A methionine on a β-strand of General stress protein 26, from Alphaproteobacteria, lies at the heart of the site considered here, where four side chains of a nanobody gather around it. The complexes described are computer models, and each binding outcome is a prediction drawn from them rather than a measurement.

Target sequence: MTLYGNLSQEEAVDKVWELVDAIGVCMLVTWDGERQRSRPVAARPNRERHAIYFLTDEASAKKDQIHRFPLVSLNFADHHGNNYLAVSGRADVSDDRVMIREIFSVNDRAWWASPEDPAIRLITFQPEEAEIWGGLGRLRAVVALLRAAISGANPRLGDSRKVSGL

Starting nanobody: QVQLQESGGGLVQPGGSLRLSCAASGSISSIILMGWYRQPPGKQREWVATIFSVGLTWYADSVKGRFAISRDNAKNTVYLQMNDLKPEDTAVYYCNAWMKNAQSWGQGTQVTVSS

Folding the sequences together gives this model.
């Protein structure tokens, strides 16, 4: 089933969230209706809320792309080359000022002077599936990241696992 | 802290080539990725290319096949080889580096493509 060592499903889910937090930056891939578009973004994970947050600008093309085509992907690689992670899921764009203030950090001052800038928008990404590669890319796992499976509030939702071959 | 210094910009004719350099100093072991952005006249800054510290490269669609990003670890320097340059490549080119909780930017180098 999994090619990422001896990780259980629960351990693989833990590893996904750990890698997102530890690496902290990724390529966000969106669809514009004609081509896939990529750019680096800073990832702000919140596992309790089953979300990864990003900040963007109201005028940004990725806002329109996400509105039209919410299925997106995130691509991470750690700086030592030991782990690679691809996460797929759905994104939404909002002007949630409470969350924008909560996640705004000194890094964002390269783009906006304060969290109160009305041009700032929040991207909320909800992960659905991930693939982890370790050890020269020969070891990988496909991980289902369903919200209900993590919350435990509604046991009717099933666990979804998919395995890709090498 | 990471400091970045660009060089290599200039005036070039359409179809020509330039190589930009970005030398990094300071806490360079913390860098996850480096890359290039550009700001064309009267437009917003746009992403061009990225190289992860592990060597993976990513390109904006508009420059794929014409531009190549690379790094020389011994010199802590990232390069942008720009071939088959077009007038729309005219911009100030900025190097940047991303760390988990910080970004660093160079001061920019002008590239002008005109006959």

Numbering is sequential along each chain, not by an antibody scheme. The methionine is target Met27, and the binder meets it with Trp47, Thr50, Phe52 and Trp58. Each design alters the template, the best sequence so far, and is compared with it.

The first design makes the change L56P in CDR2, where the binder's leucine rests against target Tyr84. It is predicted to destabilize the complex severely, and no reliable binding pose emerges. Proline shortens the side chain and constrains the backbone, either of which might unsettle the loop, though neither is established as the cause.

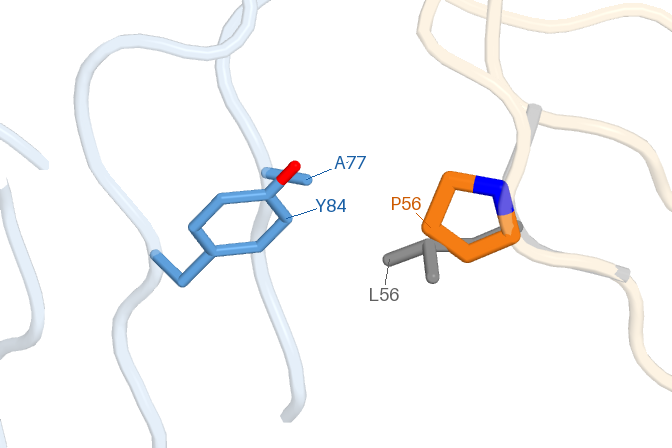
L56P overlaid on the template's pose near target Ala77 and Tyr84, with the old side chain gray, the new one orange and target residues blue. Only one of the repeated predictions is pictured each time, with dashes for its possible hydrogen bonds; the discussion ignores those that don't recur across predictions.

S53R replaces a CDR2 serine that only grazes target His79. This change is expected to reduce affinity. The arginine lies against His79, but binder Ile32, Leu33 and Asp61 lose their packing with target His79, Pro40 and Arg35, respectively. The long, charged side chain seems to find room at its neighbors' expense.

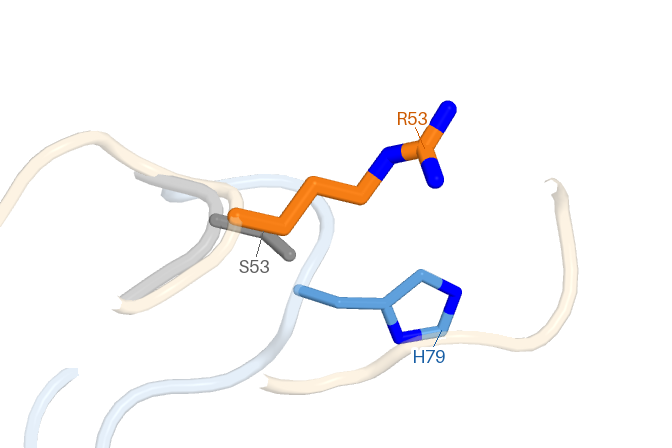
S53R beside target His79.

The next design pairs S29Y, at a CDR1 serine brushing target His79, with W98L, at a CDR3 tryptophan covering target Val25, Pro40, Val41 and Ala42. Together they are predicted to be highly damaging, and the model finds no dependable arrangement. Leucine probably cannot cover the nonpolar patch as the broad indole does, but the tyrosine may share responsibility.

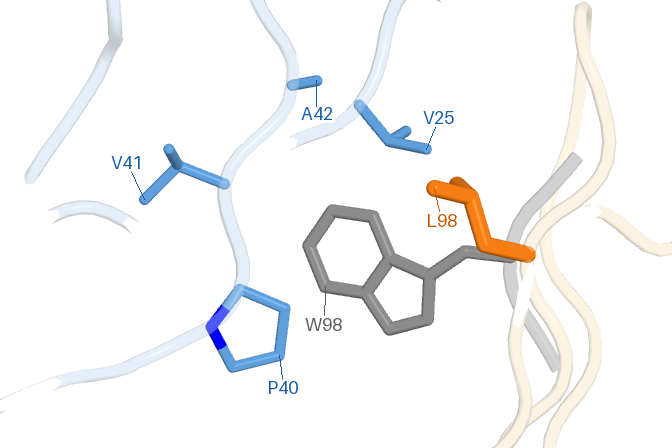
W98L overlaid on the template's pose, with target Val25, Pro40, Val41 and Ala42.

In CDR3, N101S alters an asparagine whose backbone hydrogen-bonds to target Asn107. A steep fall in affinity is expected, with the binder's placement left uncertain. Serine has the same backbone atoms, so the contacts do not explain this; the asparagine may help shape the loop.

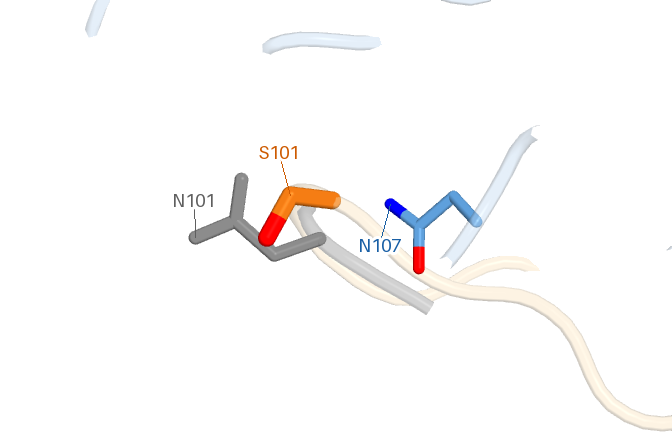
N101S overlaid on the template's pose beside target Asn107.

L56P, at the leucine on target Tyr84, returns alongside Q103M, at a CDR3 glutamine in faint contact with target Asn107 and Trp111. The pair is predicted to be tolerated, with no clear gain, and the template stands. Pro56 holds no lasting contact, while the backbone of Met103 hydrogen-bonds to Asn107. Since the proline alone fares so poorly, Q103M may compensate, and packing by Leu56 appears dispensable in this setting.

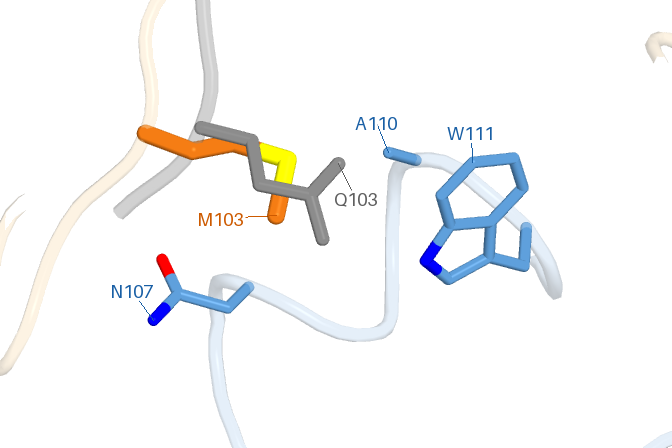
Q103M near target Asn107, Ala110 and Trp111.

S29D puts an acid in place of the CDR1 serine that skims target His79. It is predicted to stabilize the complex, and the design becomes the template. Asp29 hydrogen-bonds to His79 through its backbone, while binder Asp61 stops packing against target Arg35. As the new bond does not use the carboxylate, the aspartate may act by positioning the loop.

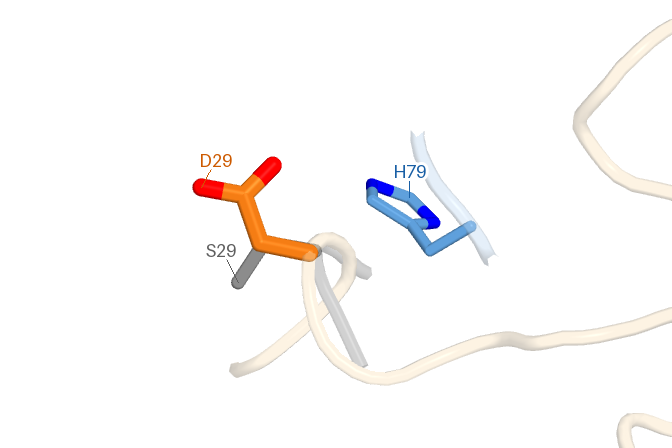
S29D beside target His79.

L33M and V54A arrive together: CDR1 Leu33 sits on target Val25 and Pro40, and CDR2 Val54 on target Gly81 and Tyr84. The combination is expected to enhance affinity, and both changes join Asp29 in the template. Met33 keeps the leucine's partners and adds Cys26, while Ala54 retains only Tyr84. Binder Ile32 also reaches target Ile23, and binder Lys100 gives up packing on target Ala22. A flexible methionine and a smaller alanine may let the loops settle more closely, but their contributions cannot be separated.

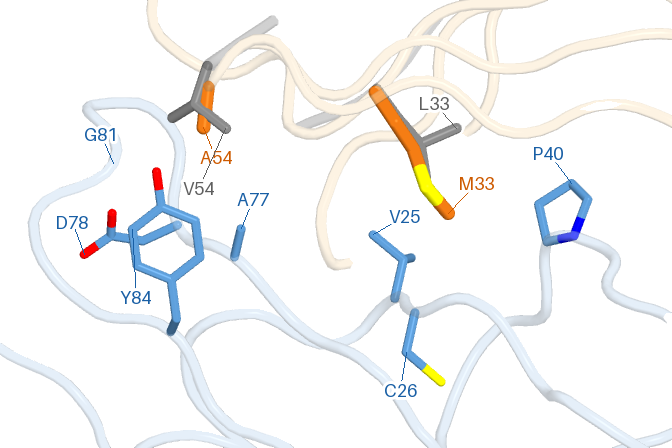
L33M and V54A among target Val25, Cys26, Pro40, Gly81 and Tyr84.

Binder Ser53, which now lies against target His79, is exchanged in S53V. The change is predicted to destabilize the complex greatly. Valine still touches His79, so the contacts offer little explanation. Losing a hydroxyl next to the polar imidazole is one plausible cause.

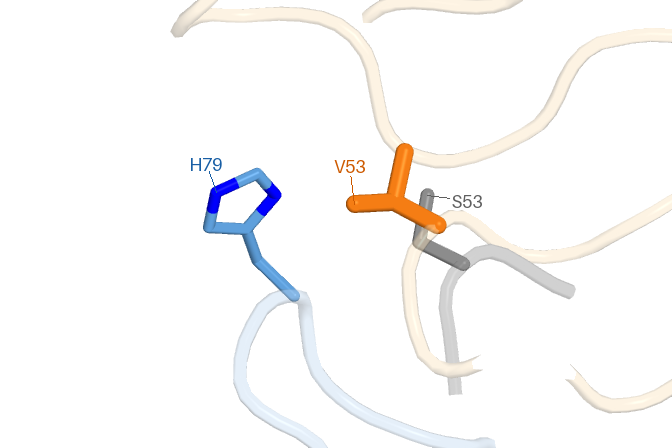
S53V beside target His79.

A102R enlarges a CDR3 alanine that in this template scarcely meets target Asn107. Affinity is expected to drop sharply, and no convincing pose is obtained. The bulk or charge of arginine may be hard to accommodate where the loop passes the target's helix.

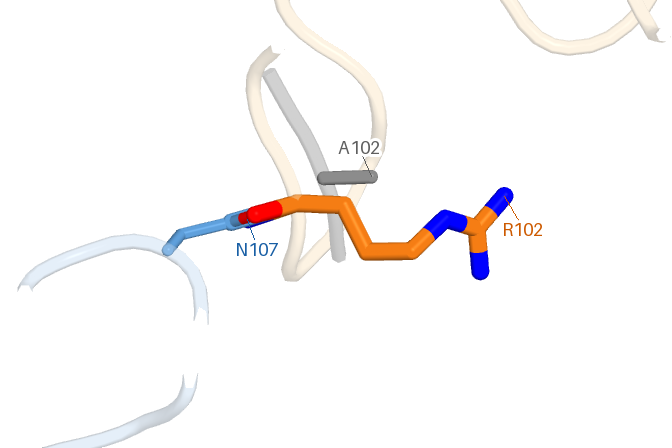
A102R near target Asn107.

Another design combines I32E with F52L. CDR1 Ile32 contacts target Ile23, Val25 and His79, while CDR2 Phe52 lies over target Met27, Asn75, Phe76 and Ala77. The pair is predicted to be severely damaging and yields no trustworthy pose. One change brings charge to a largely nonpolar patch and the other removes an aromatic face; either could account for the result.

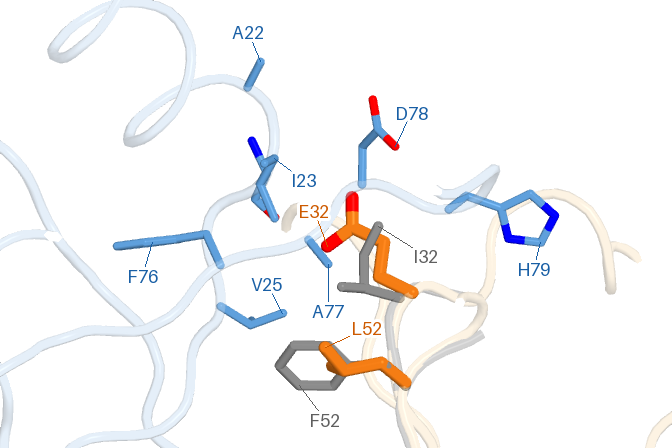
I32E and F52L overlaid on the template's pose, with target Ile23, Val25, Phe76, Ala77 and His79.

F52W on its own enlarges that same ring over target Met27 and residues 75 to 77. It is predicted to destabilize the complex markedly. Tryptophan reaches Val25 and Cys26 but leaves Asn75. Binder Met33 loses target Cys26, Thr50 loses target Met27, and Lys100 loses its hydrogen bond to the backbone of target Asp21. The larger ring apparently crowds a space already well filled.

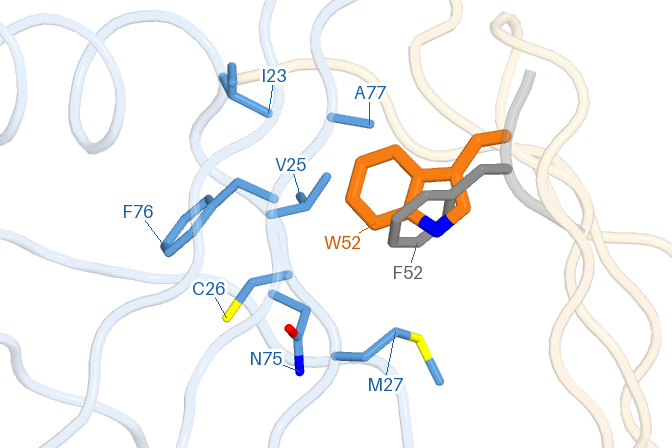
F52W among target Val25, Cys26, Met27, Phe76 and Ala77.

With S53E, glutamate replaces the binder serine resting on target His79. A large reduction in affinity is expected, and the binder takes up no well-defined position. Taken with arginine, this suggests that a long side chain of either charge fits poorly here.

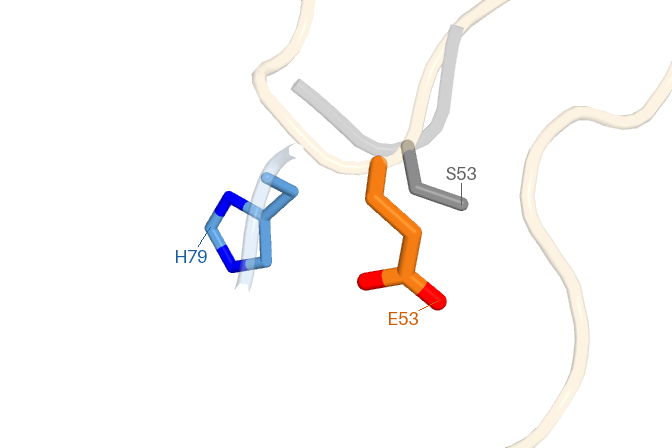
S53E beside target His79.

A54L adds bulk to the CDR2 alanine touching target Tyr84. The prediction is for a much less stable complex, with no credible pose. Leucine may be too long for a space that accepts alanine and, earlier, valine.

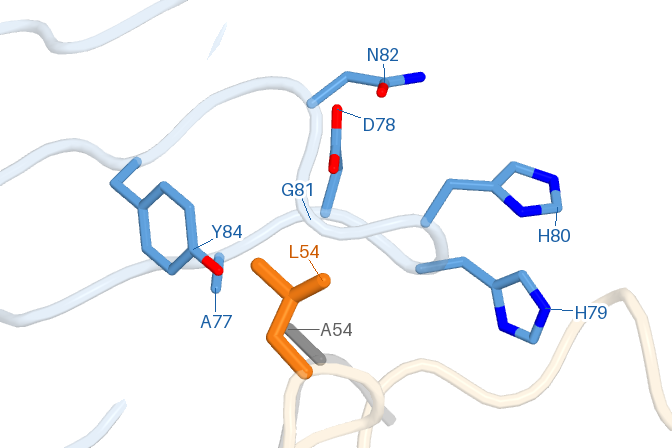
A54L overlaid on the template's pose near target His79, Gly81 and Tyr84.

F52V trims the binder phenylalanine spanning target Met27, Asn75, Phe76 and Ala77. This is predicted to be very damaging, and the binding geometry becomes uncertain. Valine probably leaves a gap where tryptophan crowds, which points to a narrow size preference.

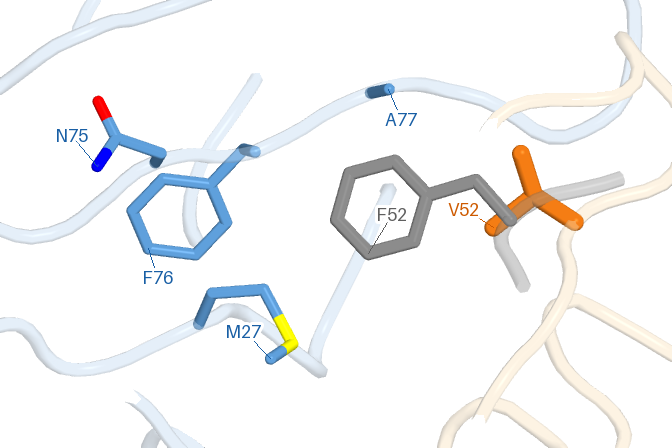
F52V near target Met27, Asn75, Phe76 and Ala77.

S53T adds a methyl group to the binder serine against target His79. The change is predicted to be advantageous and enters the template. Thr53 hydrogen-bonds to both the backbone and the side chain of His79 while packing against it. Valine has nearly the same shape yet fares far worse, so the hydroxyl is probably decisive, with the methyl helping to orient it.

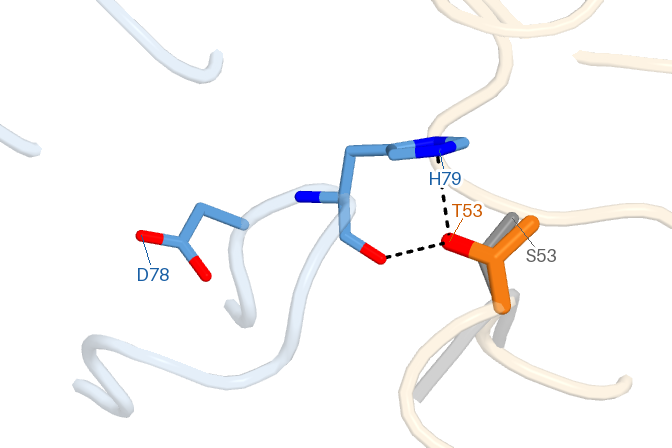
S53T beside target Asp78 and His79.

This design, carrying S29D, L33M, S53T and V54A, is the best overall. It is predicted to bind far better than the starting nanobody, although its modeled interface has only moderate confidence.

Final sequence: QVQLQESGGGLVQPGGSLRLSCAASGSIDSIIMMGWYRQPPGKQREWVATIFTAGLTWYADSVKGRFAISRDNAKNTVYLQMNDLKPEDTAVYYCNAWMKNAQSWGQGTQVTVSS

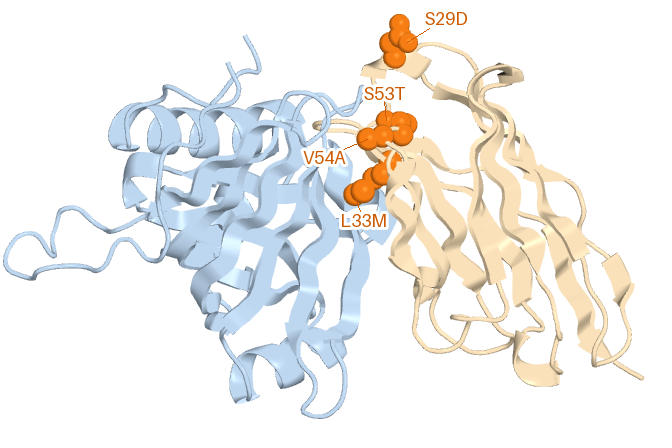
The final complex, with the target pale blue, the binder pale orange and the side chains that differ from the start as orange spheres.

The predictions favor a closely fitted nonpolar center with polar contacts at its edge. Over target Met27 and Ala77, binder position 52 does best as phenylalanine, flanked by Trp47, Thr50 and Trp58. The patch around target Val25 and Pro40 is served by hydrophobic Ile32, Met33 and Trp98. At target His79, the models prefer a small hydroxyl side chain at 53, especially threonine, and aspartate at 29, with backbone hydrogen bonds from binder residues 29 and 31. Position 54, beside target Tyr84, should stay small.

Further out, and untested by any change, binder Tyr37 and Trp105 pack on target Trp111, Lys100 forms a salt bridge with target Asp21, and Asp61 pairs with target Arg35 and Arg37. The CDR3 backbone hydrogen-bonds to target Asn107, and the models favor keeping Asn101 and Ala102 in that loop. They weigh against enlarging or shrinking Phe52, long charged or purely nonpolar side chains at 53, leucine at 54, and proline at 56 on its own.